Biochemist: How does a nanobody grip a site where aromatic and other nonpolar side chains lie among acidic loops? It has to cover the greasy parts without stranding carboxylates away from water. Our target is a DUF1877 domain-containing protein from Moraxella, possibly just one domain of it.

Target sequence: MGMYASYYAIDDSQAKEYKALLSNNDDDSVEEFFENLEELDDNIDDEDFANLDKLWDGLHFLLTGFASYDDEDEVKTPEQIALYQGFFGTDALSDEGVYLLDADNVANVVNALNKVDIDKLIKQADFTKFEEADIYPSIWDDEDECDEIGEELAEYFEKFKRFYQNVLKNNRSVLIVIC

Starting nanobody: EVQLQASGGGLVQAGGSLRLSCAASGRTSRVFQMAWFRQAPGKEREFVTAILLYNGHTSYTDSVKGRFTISRDNAKNTVYLEMNSLKPEDTAVYYCATRRGFSPGIRKKPEDYKYWGQGTQVTVSS

Co-folded model of the target and the binder:
Amino acid sequence: MGMYASYYAIDDSQAKEYKALLSNNDDDSVEEFFENLEELDDNIDDEDFANLDKLWDGLHFLLTGFASYDDEDEVKTPEQIALYQGFFGTDALSDEGVYLLDADNVANVVNALNKVDIDKLIKQADFTKFEEADIYPSIWDDEDECDEIGEELAEYFEKFKRFYQNVLKNNRSVLIVIC
Amino acid sequence: EVQLQASGGGLVQAGGSLRLSCAASGRTSRVFQMAWFRQAPGKEREFVTAILLYNGHTSYTDSVKGRFTISRDNAKNTVYLEMNSLKPEDTAVYYCATRRGFSPGIRKKPEDYKYWGQGTQVTVSS
């Protein structure tokens, strides 16, 4: 079972089109969306796209300290909320794992990402806590792979941060697809 | 286009145990969360428990914690509900439910679920 997270910089007209297409949440509209997404994938510039592969859940947990499925009872800081929104958006467009982060919220995500010292977080990370928290995928209990996993997380973090900096620079929204 | 088949209900005395199962078929490739709800006579459906199929994480309503255990067999597209130390208050029709697609939180409202099994009666006598 593979779950991948993809992030697309889109403009306001694209965001309105996707919202309208998916508003009925029916099978035909969702199928049309994923067909349109194939064309977007084929044509999008590298700087307007980020793929976190299967490491989206681990990277989120590393940066925020809470799981994506976290219970609602714990109070989150503004930075934790902004980071969460960077991974999962502010609007669910579909039950099929399609989300949107509006351009108005991008600055908060970039500010939170810029405060992160990724090398320090990885050096201090205790991957047994990732395993205890059921963080996807179940790779966190292999002591022999810890250094390689840490390097991959750092690489994906830098790609994610650079993607969001570009989104902010161009005043765009983010389409988020986790499937 | 996901079909759910629930089974395993029955009549049991208080303190007893039952095991429910819910098998999914059809377009199951993006089924990432399965839940059990129950409905007692004259009441609304209420959340009992859920499991995230991609990582195995579980959530339980407070009244069943420590007594009920949800588990999965991904190879069979089936989840199980082991119900121990049953009480008369557990008497209800139990429904399994699912949705397709990722959700960052465990969904606990019936309207968050698109596909439903036909329910199985659990009756706990005193």
């Amino acid at each position: 079972m593979g779950m991948y997270a993809s992030y697309y910089a889109i403009d306001d007209s694209q965001a309105k089109e996707y919202k309208a297409l998916l508003s009925n949440n029916d099978d035909d509209s969702v199928e049309e969306f994923f067909e349109n997404l194939e064309e977007l994938d084929d044509n999008i510039d590298d700087e307007d796209f980020a793929n976190l592969d299967k490491l989206w859940d681990g990277l989120h947990f590393l940066l925020t300290g809470f799981a994506s499925y976290d219970d609602e009872d714990e109070v989150k800081t503004p930075e934790q909320i902004a980071l969460y929104q960077g991974f999962f958006g502010t609007d669910a467009l579909s039950d099929e794992g399609v989300y949107l982060l509006d351009a108005d919220n991008v600055a908060n995500v970039v500010n939170a990402l810029n405060k992160v010292d990724i090398d320090k977080l990885i050096k201090q990370a205790d991957f047994t806590k990732f395993e205890e928290a059921d963080i996807y995928p179940s790779i966190w209990d292999d002591e022999d792979e810890c250094d390689e996993i840490g390097e991959e997380l750092a690489e994906y973090f830098e790609k994610f941060k650079r993607f969001y900096q570009n989104v902010l620079k161009n005043n765009r929204s983010v389409l988020i697809v986790i499937c | 286009e996901v079909q759910l088949q629930a089974s395993g209900g029955g009549l049991v005395q208080a303190g007893g145990s039952l095991r429910l199962s819910c098998a999914a078929s059809g377009r199951t490739s993006r089924v990432f969360q399965m839940a059990w709800f129950r409905q007692a006579p004259g009441k609304e459906r209420e959340f009992v428990t859920a499991i995230l199929l991609y990582n195995g994480h579980t959530s339980y309503t407070d009244s069943v914690k420590g007594r009920f255990t949800i588990s999965r067999d991904n190879a069979k597209n089936t989840v199980y509900l082991e119900m121990n130390s049953l009480k008369p208050e557990d008497t209800a029709v139990y429904y399994c439910a699912t949705r397709r697609g990722f959700s960052p939180g465990i969904r606990k409202k019936p309207e968050d679920y698109k596909y439903w099994g036909q329910g199985t009666q659990v009756t706990v006598s005193s």

Structural biologist: All the structures and changes in binding we discuss are computed rather than measured. Each trial is compared with the best design so far, the reference. Numbering is sequential along each chain, with no antibody scheme.

Biochemist: The first trial combines N55R in CDR2 with R99K/P104A in CDR3. What happens?

Structural biologist: It is predicted to be very damaging. In the reference, N55 hydrogen-bonds to the backbone of target D134, R99 forms a salt bridge with target D95, and P104 rests against target Y84, F88 and Y99. Alanine would probably cover those rings less well, but the variant cannot be placed reliably, and no single swap can be blamed.

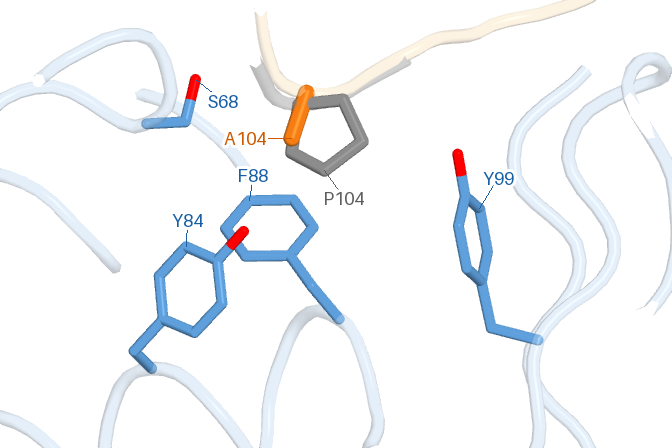
P104A near target Y84, F88 and Y99, with the old side chain gray, the new one orange and target residues blue. Only one of the repeated predictions is pictured each time, with dashes for its possible hydrogen bonds; the discussion ignores those that don't recur across predictions.

Biochemist: What about Y54K alone, in CDR2?

Structural biologist: That is expected to hurt badly. Y54 lies against target M3 and Y136. The lysine variant's position is uncertain, but I infer that a flexible, charged chain is a poor substitute for a ring on this largely nonpolar patch.

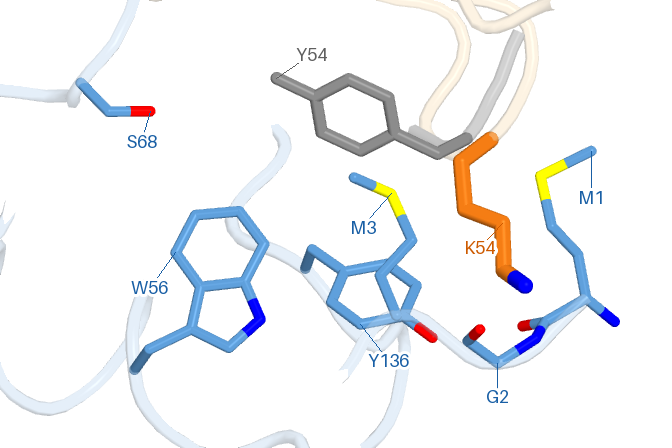
Y54K, laid onto the reference pose, near target M3 and Y136.

Biochemist: And Q33R/I106F/K114H, across CDR1 and CDR3?

Structural biologist: The combination is predicted to be advantageous and becomes the reference. Where I106 only grazes target Y69, F106 packs against it and makes a backbone-to-backbone hydrogen bond. K114H trades a salt bridge with target D27 for packing and a hydrogen bond with target D95. Binder position 33 has no lasting contact either way.

Binder G105 also gains a backbone bond to target S68, while binder P104 loses its own to target Y69. Binder F32 and F102 lose contact with target M1 and Y99, respectively. CDR3 seems to settle differently, though the credit cannot be divided among the swaps.

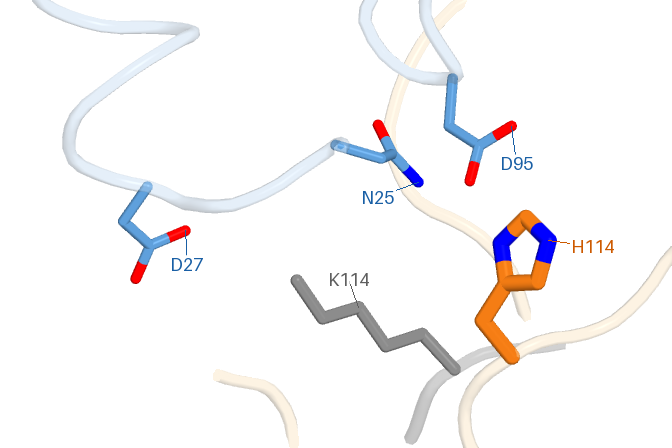
K114H with target N25, D27 and D95.

Biochemist: How does R100Y/S103D/G105R, all in CDR3, fare?

Structural biologist: It is expected to hurt severely, and no dependable pose emerges. Tyrosine cannot keep R100's salt bridge to target E96. S103 only brushes target Y99, but aspartate brings negative charge to an acidic site. Arginine may also crowd the spot where G105 bonds to the backbone of target S68. Any of these could contribute.

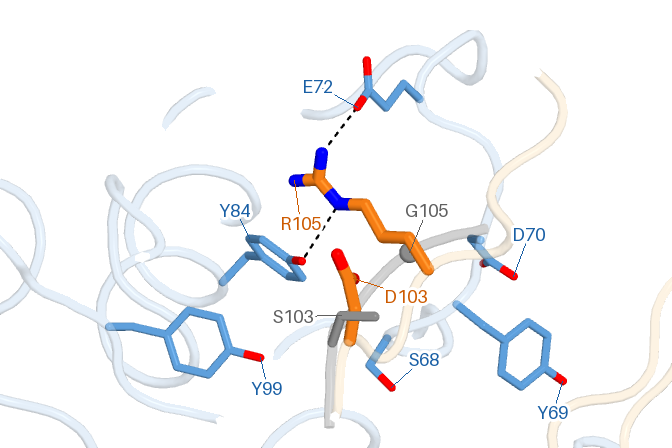
S103D/G105R near target S68, D70, Y84 and Y99.

Biochemist: What does F106P do in that loop?

Structural biologist: Proline is expected to help, and is carried forward. The phenylalanine's packing and backbone bond with target Y69 give way to packing against target D70 and D71. Proline has no backbone NH to donate, but its ring restricts the chain, which may hold CDR3 in a suitable shape.

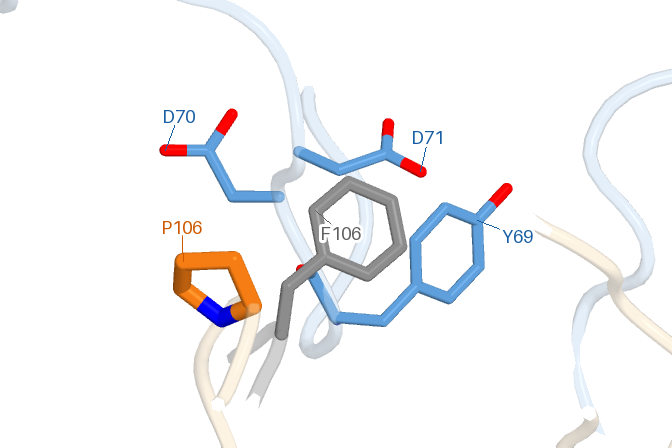
F106P beside target Y69, D70 and D71.

Biochemist: What about Y54N/F102N, in CDR2 and CDR3?

Structural biologist: The pair is predicted to be highly damaging. Y54 covers target M3 and Y136, while F102 nestles among target M3, W56, F88 and I178, its backbone bonding to target Y99. Small, polar asparagines would presumably leave both patches poorly covered, although the modelled arrangement is too uncertain to show it.

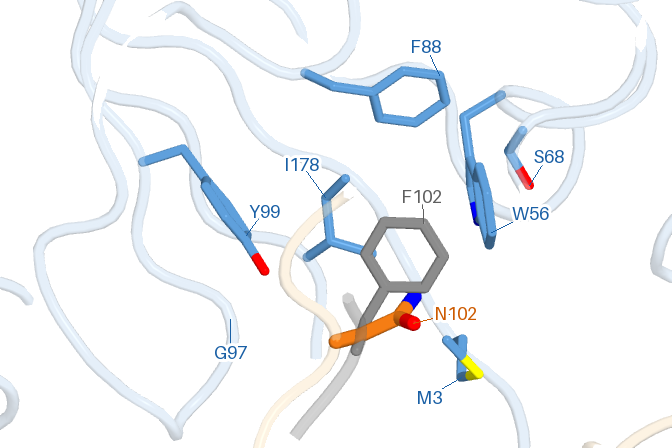
F102N, laid onto the reference pose, among target M3, W56, F88 and I178.

Biochemist: And F32V in CDR1 with G101L/F102L?

Structural biologist: Together they are expected to hurt greatly, leaving the nanobody's placement unclear. In the reference, F32 touches target M3, and G101 pairs its backbone with that of target D95. Leucine might crowd that close approach, while at binder position 102 it stays nonpolar but lacks the ring's flat face. The effects cannot be separated.

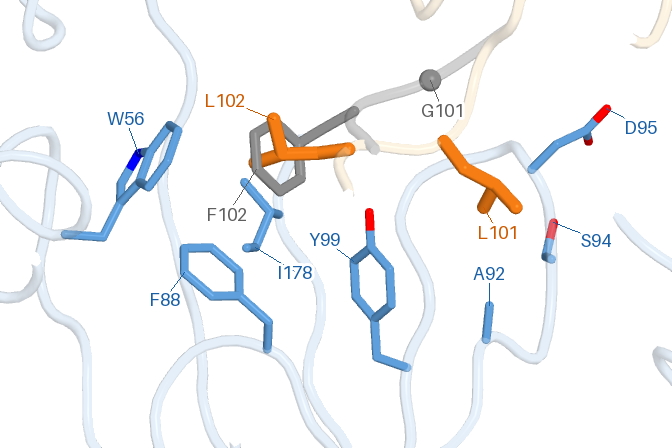
G101L/F102L near target W56, F88, D95 and Y99.

Biochemist: Next is R30T/R100Y/F102N, spanning CDR1 and CDR3.

Structural biologist: This trial is predicted to be very damaging. Both arginines form salt bridges with target E96 in the reference, and R30 also bonds to that residue's backbone and touches target C179. The new contacts are unresolved, but removing two complementary charges along with the F102 ring is a plausible cause.

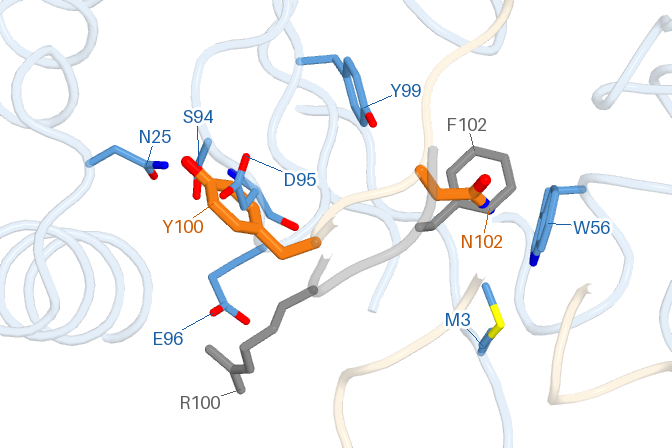
R100Y/F102N, laid onto the reference pose, near target M3, W56 and E96.

Biochemist: What of R27H/Y54N/F102Y, one swap in each CDR?

Structural biologist: It is expected to hurt a great deal, with no trustworthy pose. Binder R27 forms a salt bridge with target D27, which a mostly neutral histidine would struggle to keep. The binder also loses the Y54 ring and adds a hydroxyl at 102, so the cause is ambiguous.

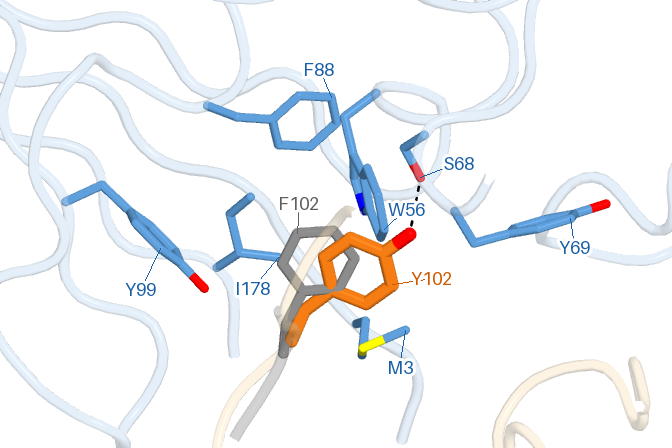
F102Y near target M3, W56, S68 and F88.

Biochemist: And S29F in CDR1 with R99I in CDR3?

Structural biologist: These swaps are predicted to be advantageous, and both join the reference. Binder position 29 makes no persistent contact before or after. I99 gives up the salt bridge to target D95 and barely reaches it, while the backbone of binder framework residue E1 gains a hydrogen bond to target D27. The contacts do not really explain the gain.

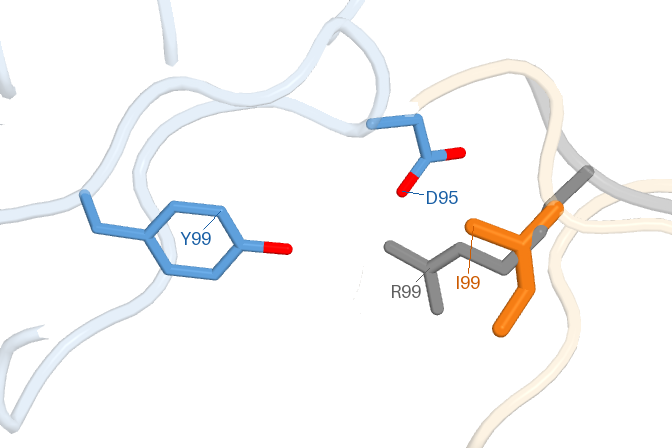
R99I with target D95 and Y99.

Biochemist: How about S103H/P104R in CDR3?

Structural biologist: That is predicted to be strongly damaging, despite added contacts. H103 packs against target D95 and bonds to its backbone. R104 keeps proline's aromatic neighbours and hydrogen-bonds to target Y84 and the backbone of target F88. Elsewhere some packing is gained, but binder H57 switches a hydrogen bond from target D71 to Y69, and binder G105 loses one to target Y84. Perhaps losing proline's rigidity and partly burying a charge outweigh the additions.

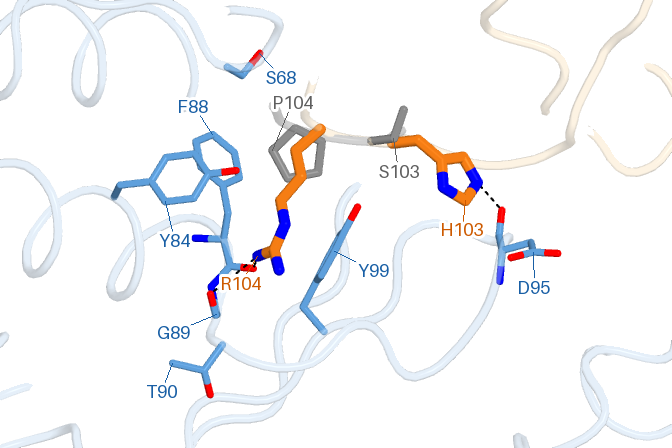
S103H/P104R near target Y84, F88, D95 and Y99.

Biochemist: What does F102Y do by itself?

Structural biologist: Even alone, it is expected to hurt badly. Tyrosine keeps the packing against target M3, W56, F88 and I178 and adds a hydrogen bond to target S68, while binder H57 loses its bond to target D71. I infer that the new bond does not repay the cost of fitting a hydroxyl into this pocket and stripping away its water.

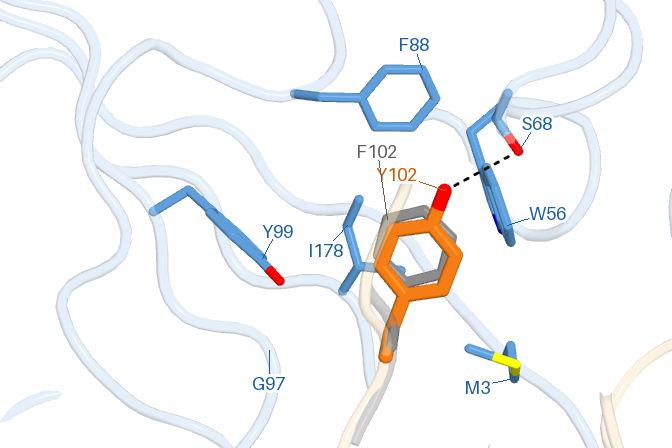
F102Y among target W56, S68, F88 and I178.

Biochemist: And V31I/H57R/S103P, across all three CDRs?

Structural biologist: The set is predicted to be severely damaging, and its binding geometry is uncertain. In the reference, V31 touches target M3, while H57 packs against target Y69 and D134 and hydrogen-bonds to target D71 and D134. Arginine may be too long for that network, or proline at 103 may distort CDR3.

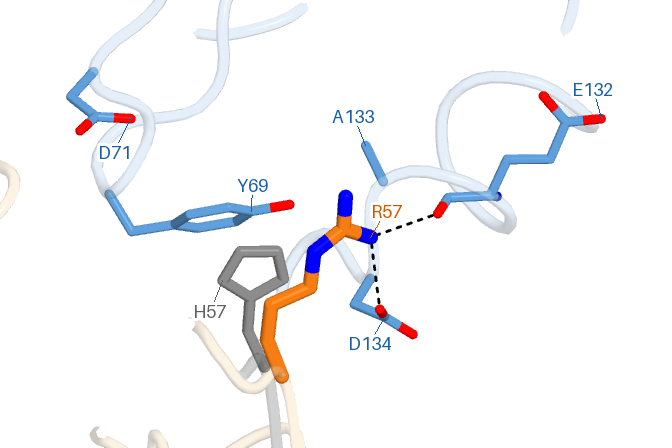
H57R near target Y69, D71 and D134.

Biochemist: What happens with S103L/Y115Q in CDR3?

Structural biologist: They are expected to hurt substantially. L103 and F102 both gain packing against target Y99, but Q115 loses the tyrosine's glancing contacts with target N25 and D95. The backbone bonds from binder E1 to target D27 and from binder G105 to target Y84 also disappear. The extra packing may come at the price of a shifted loop.

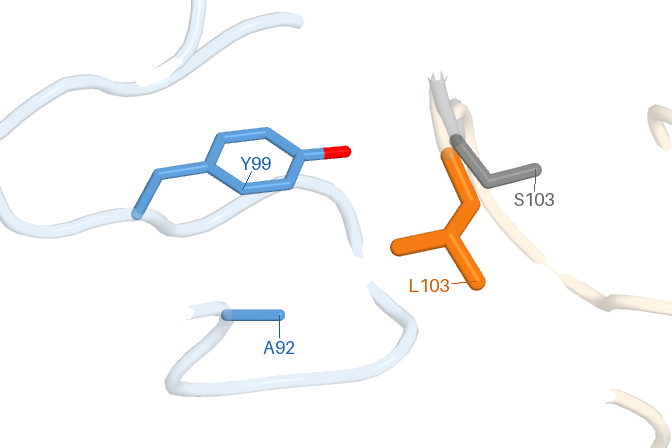
S103L beside target A92 and Y99.

Biochemist: And G105N, in the same loop?

Structural biologist: That swap is predicted to be very damaging. Asparagine keeps the backbone bond to target S68 and still hydrogen-bonds to target Y84, though binder H57 loses its bond to target D71. These small changes hardly explain so large an effect. Glycine may allow a turn or close fit that other residues resist, which would also agree with the trial containing G105R.

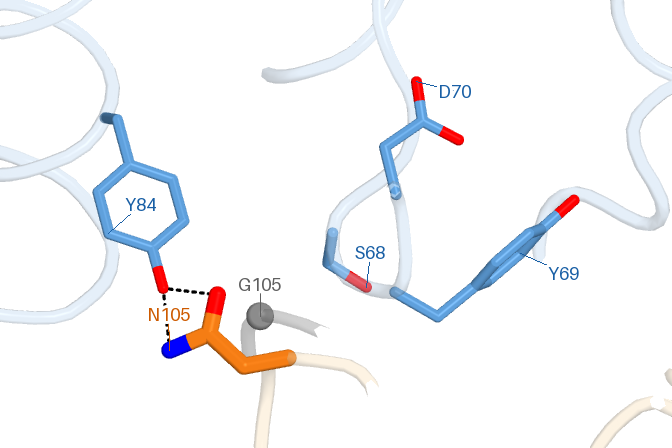
G105N near target S68, Y69, D70 and Y84.

Biochemist: Which design comes out best overall?

Structural biologist: The one carrying S29F/Q33R/R99I/I106P/K114H, which is predicted to bind far better than the start, with a confidently modelled interface.

Its sequence: EVQLQASGGGLVQAGGSLRLSCAASGRTFRVFRMAWFRQAPGKEREFVTAILLYNGHTSYTDSVKGRFTISRDNAKNTVYLEMNSLKPEDTAVYYCATIRGFSPGPRKKPEDYHYWGQGTQVTVSS

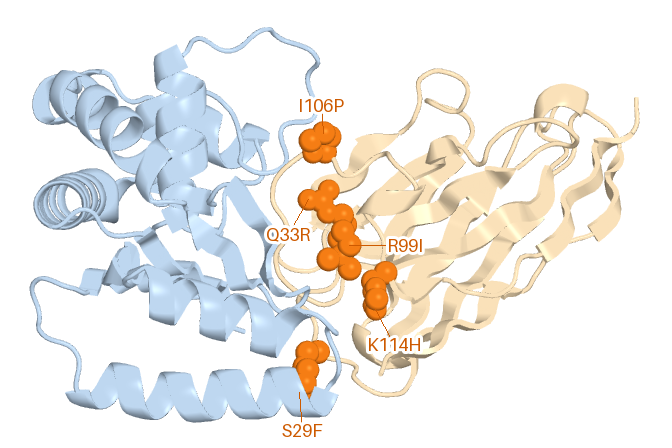
The whole final complex, with the target pale blue, the binder pale orange and side chains that differ from the start as orange spheres.

Biochemist: So what does this target want from a binder?

Structural biologist: The predictions favor a nonpolar core: phenylalanine at binder position 102 against target M3, W56, F88 and I178, tyrosine at 54 against target M3 and Y136, and probably proline at 104 against target Y84, F88 and Y99. They also favor glycine at binder position 105 and proline at 106. Around that core, the best design meets target D71 and D134 with H57, and target D27 and E96 with arginines at 27 and 100, although no trial isolates those residues.

The clearest swaps to avoid are Y54K, F102Y and G105N, each expected to hurt on its own. Changes at binder position 103 deserve caution, but appear only in combinations. An added hydrogen bond or contact is not enough here: the predictions seem to favor keeping the core's fit and the shape of CDR3.